# Fitting a minibinder to a DUF192 domain-containing protein

A tryptophan on a strand is the landmark of this site on a DUF192 domain-containing protein. Loops rich in phenylalanine and a short helix make up much of the surrounding surface, which a 78-residue minibinder covers with helices and a short strand.

Target sequence: MKEKIYIEGKVVEAYIADTFFKRLTGYMFRKKPHHEAILLKPCNSIHTFFMFFNIDVYLLDENMNVIKKIKNLTPWKILPPMKGVKYVLEVPAT

Starting binder: QIIDFNVSGAKKQERFQELVDEIEEELEEVEEEEELEEEEEIEAASSFISKALSVLKKNGLEKPAEAFLTFVLNMAEQ

Co-folded model of the target and the binder:
């Protein structure tokens, strides 16, 4: 399932990762992005293991407000549980 | 805080790339199907996690493997 999300003055179409498997896998093992964006729901911790491209990461509260943006997060990282974060939007970086 | 793991050397190994390619094909097949039932999703996740851990361990990436398993276990608790 996909939804349009308004974020930072633009609209992105996000694949909704609302199951354990979808949230775990995300962009893993993909040589090229297969979705414009992925919304992890619920989520307060992410990884970039087995990724082959960088992502911009939007940390969101329960009302979809941006708490923090991380640009060009590279593969092979873990972001441990982050206070106040309820959703994470991942967007391939250009 | 961001935790970083150095795996650039392992990524050049032929065995690593072959295993990664196999997992990508399996993942594409799973995602091409319609929404899975909960039980099927759990089985797919378990198989996928085991294969990912196997790739890391077979390529001498013990610390990354431990970190990934810890991440998965914490995620499952939520």
């Amino acid at each position: 399932m996909k939804e349009k999300i308004y974020i930072e003055g633009k609209v992105v179409e996000a694949y909704i990762a609302d199951t354990f498997f979808k949230r775990l896998t995300g962009y893993m093992f993909r040589k090229k992005p297969h979705h414009e964006a992925i919304l992890l729901k619920p989520c307060n911790s992410i990884h970039t293991f087995f990724m082959f491209f960088n992502i911009d990461v939007y940390l969101l509260d329960e009302n979809m407000n941006v708490i923090k943006k991380i640009k060009n997060l590279t593969p092979w990282k873990i972001l441990p549980p982050m206070k106040g974060v309820k959703y994470v939007l991942e967007v391939p970086a250009t | 805080q961001i935790i970083d793991f150095n795996v650039s050397g392992a990524k050049k190994q032929e065995r690593f790339q072959e295993l990664v390619d196999e997992i990508e094909e399996e993942l594409e097949e799973v995602e091409e199907e319609e929404e899975l039932e909960e039980e099927e999703e759990i089985e797919a996740a378990s198989s996928f996690i085991s294969k990912a851990l196997s790739v890391l361990k077979k390529n001498g990436l013990e610390k990354p493997a431990e970190a990934f398993l810890t991440f998965v276990l914490n995620m499952a608790e939520q």

Every structure here is predicted, and every verdict on binding is computed from those structures, with nothing measured. Each mutant is built on and compared with the parent, the best design so far. Mutations always refer to the binder.

## 1. What follows from E24→D + F68→W?

Binder E24 touches target F29 and forms a salt bridge with K31, while binder F68 sits among target L24, M28, H47 and F49. The pair is predicted to be tolerated, and the parent stays. D24 keeps F29 and switches its salt bridge to target R30. W68 retains the old contacts and adds a hydrogen bond to target H47, suggesting room for a larger ring.

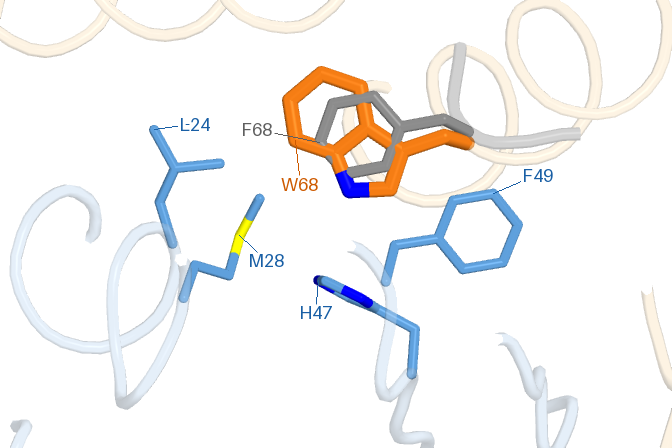
F68→W beside target L24, M28, H47 and F49, with the old side chain gray, the new one orange and the target blue. The close-ups each come from a single predicted structure, whose polar contacts are dashed; the text counts only contacts that most of the models share.

## 2. How does I3→Y + L56→V fare?

Binder I3 makes a backbone hydrogen bond with target I78 and rests against P80. Binder L56 reaches target F50 and W76. Predicted binding is weaker. Y3 preserves its contacts and also leans on target I78, but the shorter V56 loses W76. That gap may be the cost, though neither mutation is tested alone.

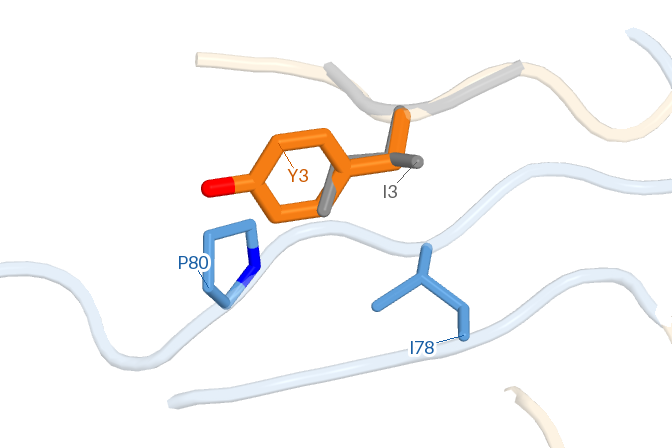
I3→Y with target I78 and P80.

## 3. What does F68→N do?

Binder F68 lies against target L24, M28, H47 and F49. Replacing it is predicted to be severely damaging. The mutant has no reliable bound arrangement, so no new contacts can be assigned. A small polar amide probably cannot fill this largely nonpolar hollow.

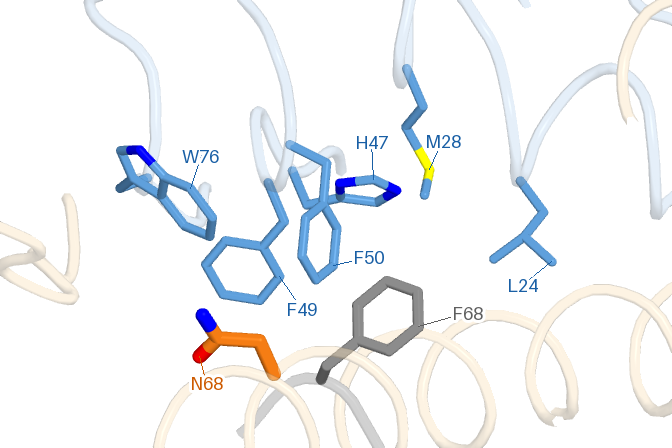
F68→N with target L24, M28, H47, F49, F50 and W76.

## 4. Where does G9→R + A52→T lead?

Binder G9 has no lasting contact with the target, and binder A52 touches target F50. This mutant comes out ahead in the prediction and becomes the parent. T52 reaches target F29 as well as F50, and binder F48 and F71 both pick up target L24. Threonine may fill the space better, while R9, still without a steady partner, could stabilize its helix. The credit cannot be divided.

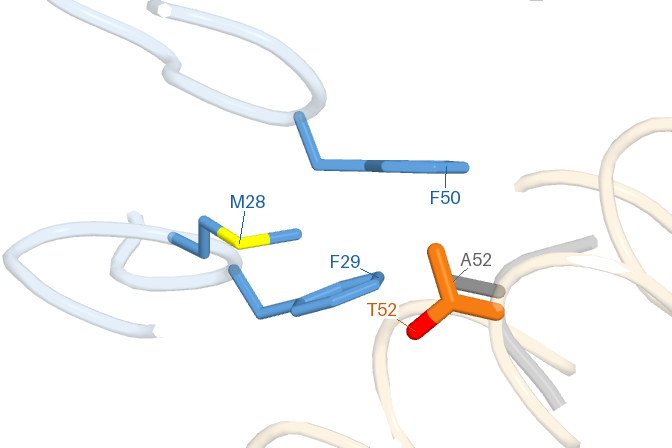
A52→T with target M28, F29 and F50.

## 5. What happens with I49→V + V72→A?

Binder I49 and V72 both rest on target L24. With both shortened, predicted binding is weaker. V49 only grazes target L24, A72 just brushes F20 and L24, and binder M75 loses L24 while gaining a backbone hydrogen bond to target R23. Trimming both side chains may leave the leucine too loosely covered.

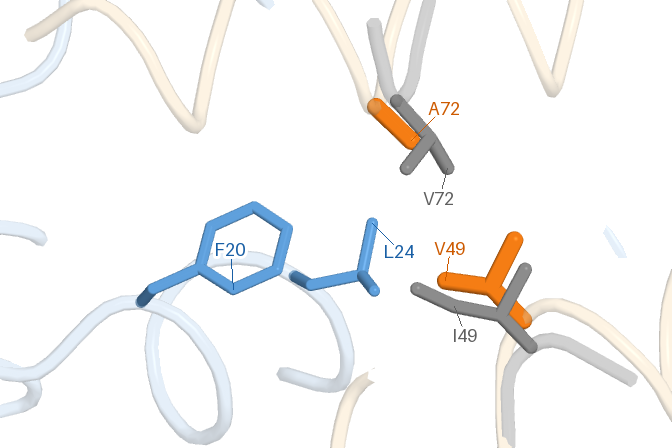
I49→V + V72→A with target F20 and L24.

## 6. What is the effect of I23→D?

Binder I23 lies against target F29. The mutation is predicted to be damaging. D23 still touches the ring, but binder E24 loses it and binder V20 loses target F50. A carboxylate is probably a poor partner for this nonpolar surface, where it must shed water with little in return.

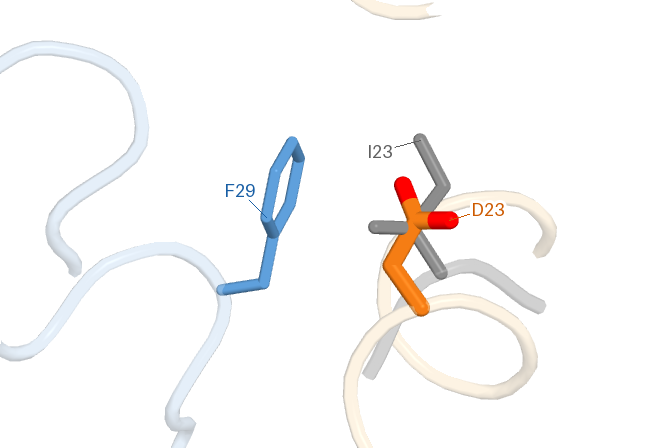
I23→D with target F29.

## 7. How about I2→W + I3→Y?

In the parent, binder I2 touches target K77 and L79, and binder I3 meets I78 and P80. The mutant comes out behind in the prediction. W2 adds target I70 and L73, and Y3 keeps the backbone bond while leaning on I78, so the contacts do not explain the decline. Both mutants with Y3 trail, but each carries a second mutation.

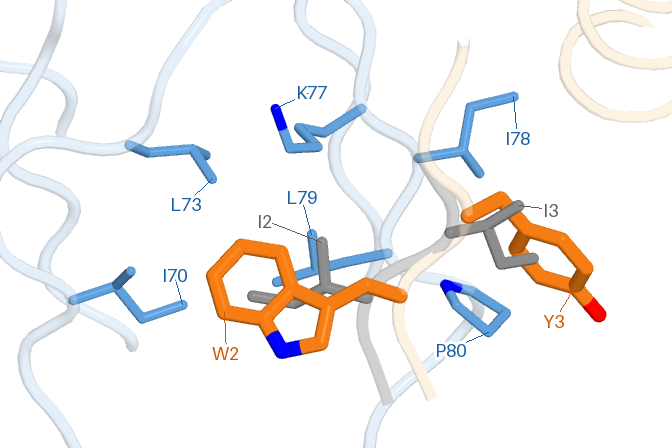
I2→W + I3→Y with target I70, L73, K77, I78, L79 and P80.

## 8. What does F16→W change?

Binder F16 meets target F50 and W76. Predicted binding is essentially unchanged, so the parent is kept. W16 has the same partners, suggesting that either ring can serve this aromatic patch.

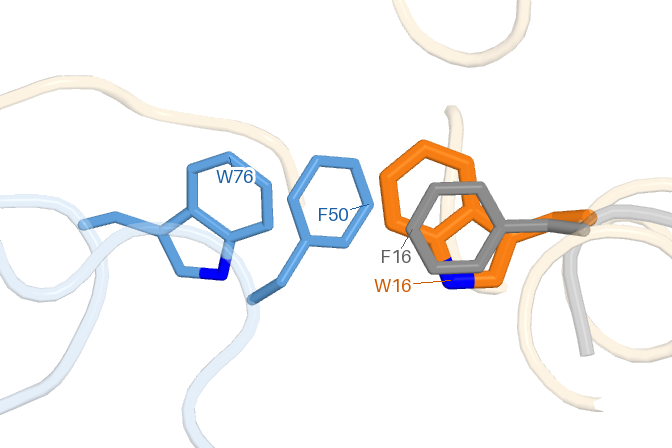
F16→W with target F50 and W76.

## 9. How does V20→T + F48→Y turn out?

Binder V20 touches target F29, F50 and F52, while binder F48 spans target F21, L24, T25, M28 and F29. Predicted binding weakens. T20 loses F50, and Y48 retains only F21 and T25. Each mutation brings a hydroxyl into greasy surroundings, a plausible penalty that cannot be pinned on either alone.

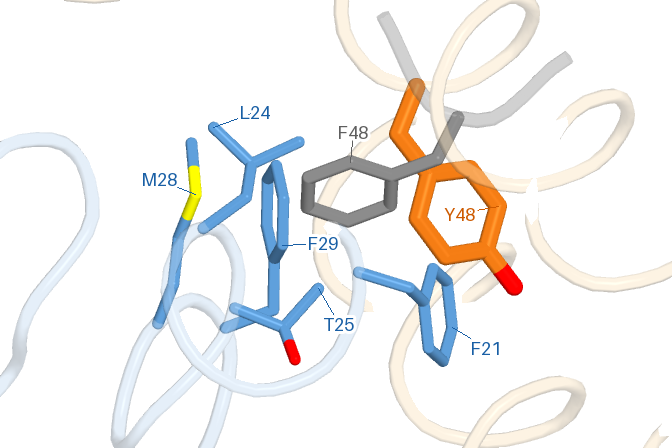
F48→Y with target F21, L24, T25, M28 and F29.

## 10. What comes of V7→A + F71→V?

Binder V7 touches target W76, and binder F71 stretches across target L24, S45, I46, H47 and I78. The pair is predicted to be damaging. A7 still meets W76, but V71 keeps only H47 and I78, and binder F5 and F16 lose contact with W76. The smaller side chains probably cover too little surface.

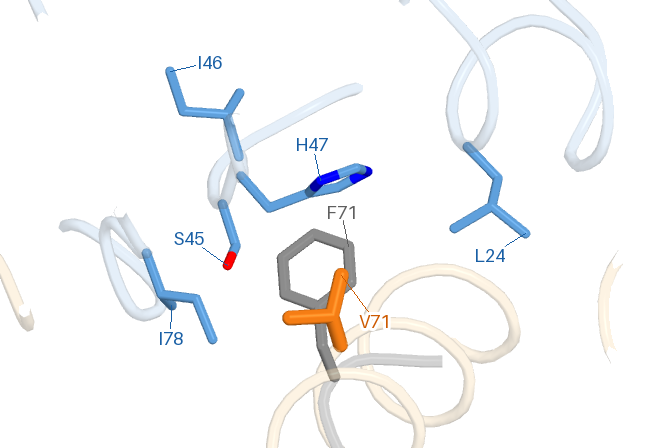
F71→V with target L24, S45, I46, H47 and I78.

## 11. What about F16→W + N59→H?

Binder F16 sits against target F50 and W76, whereas binder N59 has no consistent target partner. The combination is predicted to be advantageous, and both mutations pass into the new parent. W16 keeps the same neighbours, and H59 gains no steady contact. Since F16→W alone was neutral, the gain appears to need H59, by itself or with W16. The contacts do not show why.

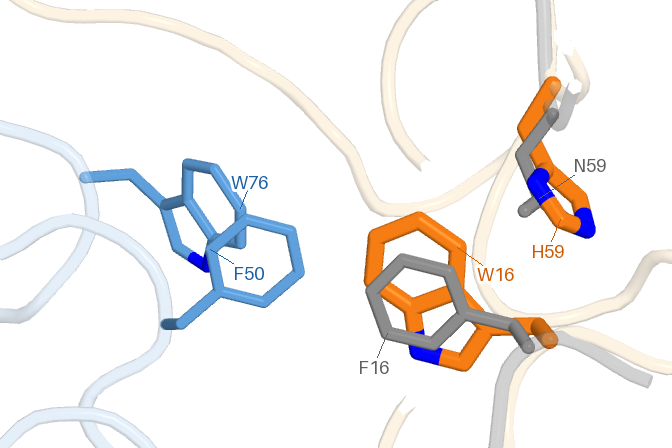
F16→W + N59→H, with target F50 and W76.

## 12. How does S47→V + T52→S compare?

Binder S47 makes no regular target contact, and binder T52 touches target F50 in this parent. The prediction puts the mutant behind. S52 keeps F50 and V47 finds no partner, but binder F48, F71 and V72 all lose target L24. Removing threonine's methyl group or putting a branched valine in the helix may shift the fit.

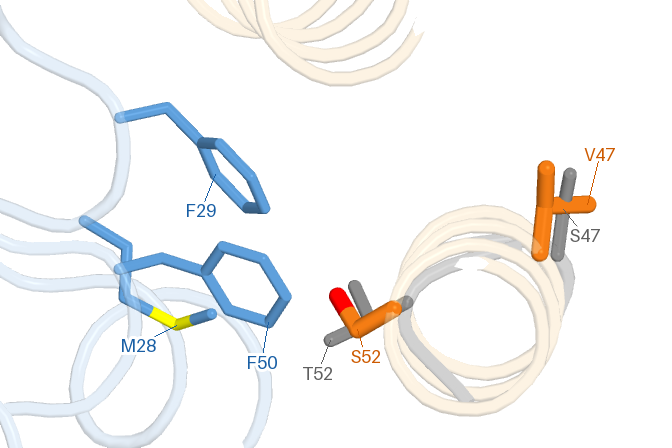
S47→V + T52→S with target M28, F29 and F50.

## 13. What results from F5→N + E41→L?

Binder F5 touches target F49, W76 and I78 and makes a backbone hydrogen bond with W76. Binder E41 hydrogen-bonds to target T19 and touches F21. Predicted binding is weaker. Neither new residue holds a steady contact, binder I2 loses target K77 and L79, and binder I3 loses its backbone bond to I78. The F5 ring may help seat the strand, although E41→L could share the blame.

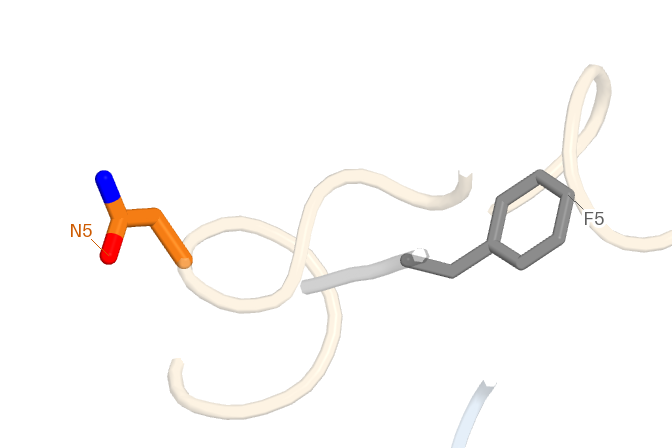
F5→N, with the parent binder superimposed on the mutant's pose and no target residues drawn.

## 14. What does V72→A do by itself?

Binder V72 rests on target L24. Predicted binding is stronger, and this mutant takes over as parent. A72 only skims target F20 and L24, but binder N74 now hydrogen-bonds to target N44, and binder M75 gains C43 and a backbone hydrogen bond to R23. A few contacts elsewhere disappear.

The smaller residue may let its helix settle closer. The decline in mutant 5 could therefore reflect I49→V or the double trimming, though that parent was different.

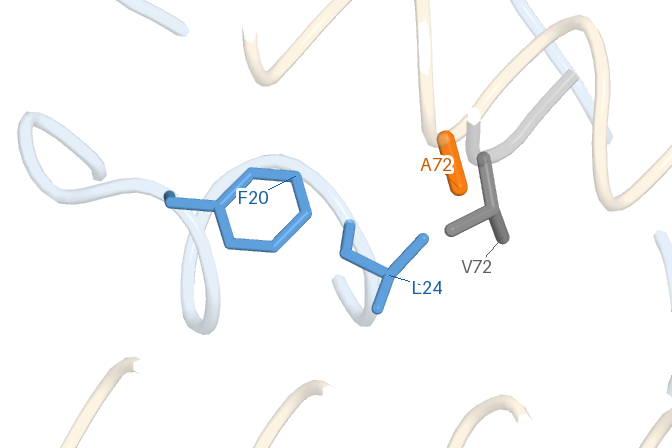
V72→A with target F20 and L24.

## 15. How does E41→Q fare?

Binder E41 hydrogen-bonds to target T19 and lies against F21. The swap comes out behind in the prediction. Q41 is scarcely in contact with T19, and salt bridges gained elsewhere with target R30 and K31 do not compensate. A carboxylate probably accepts the T19 hydrogen bond better than an amide, and the leucine tried earlier cannot accept it at all.

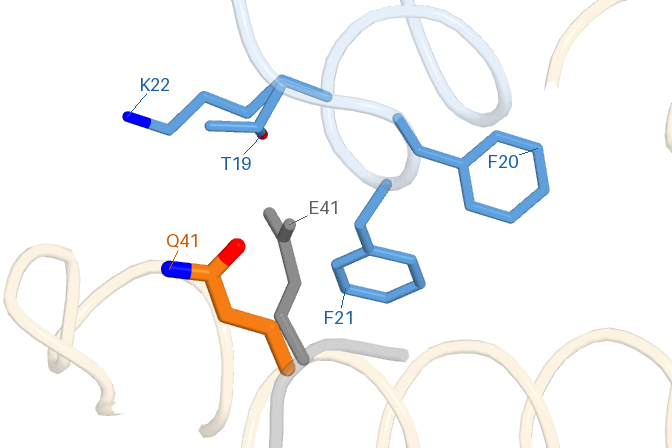
E41→Q with target T19, F20, F21 and K22.

## 16. What happens with F68→Y?

Binder F68 still nestles among target L24, M28, H47 and F49. Predicted binding is far weaker. Y68 keeps the other partners but loses L24. Tryptophan was tolerated in an earlier paired mutant, so size alone is an unlikely cause. A hydroxyl at the ring's tip may be buried without a partner, whereas W68 could hydrogen-bond to target H47.

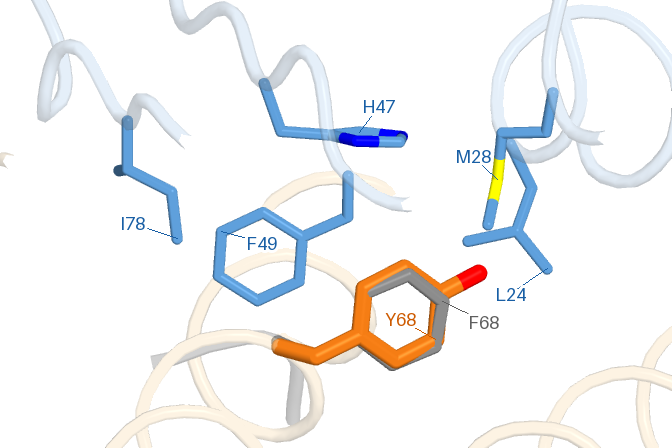
F68→Y with target L24, M28, H47, F49 and I78.

## What does this target want from a binder?

The best design is mutant 14, carrying G9→R + F16→W + A52→T + N59→H + V72→A. Its predicted binding is far stronger than the starting binder's, and its interface is modelled with confidence.

Final binder: QIIDFNVSRAKKQERWQELVDEIEEELEEVEEEEELEEEEEIEAASSFISKTLSVLKKHGLEKPAEAFLTFALNMAEQ

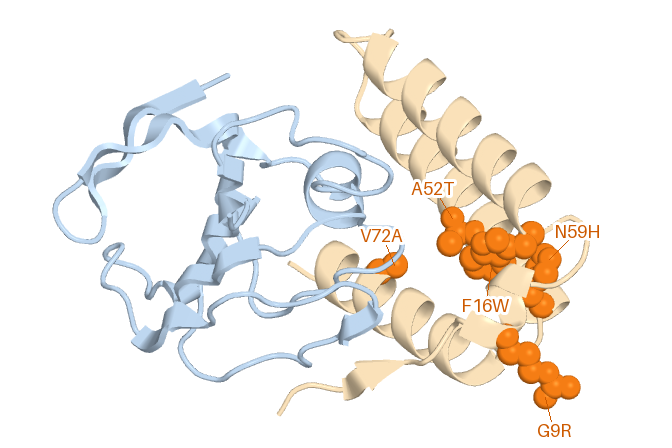
The final complex, with the target pale blue, the binder pale orange and the side chains that differ from the start as orange spheres.

The predictions favor a broad nonpolar face over target F21, L24, M28, F29, F49 and F50. Binder position 68 is the most sensitive tested: phenylalanine suits it and tryptophan appears tolerated. Binder I23 covers target F29, and either phenylalanine or tryptophan at 16 meets F50 and W76. Paired mutants also support keeping binder V20, F48, I49, T52, L56 and F71, with less certainty about each.

At the edges, the predictions favor a binder strand paired with target W76 and I78, apparently seated by binder F5, and glutamate at 41 for target T19. With binder I49 in place, alanine is preferred at 72. Binder R9 and H59 accompany predicted gains without steady target contacts.

The models argue against asparagine or tyrosine at 68, aspartate at 23 and glutamine at 41, and probably against hydroxyls at 20 and 48. Extra bulk at the start of the strand brings no predicted gain, even where it adds contacts.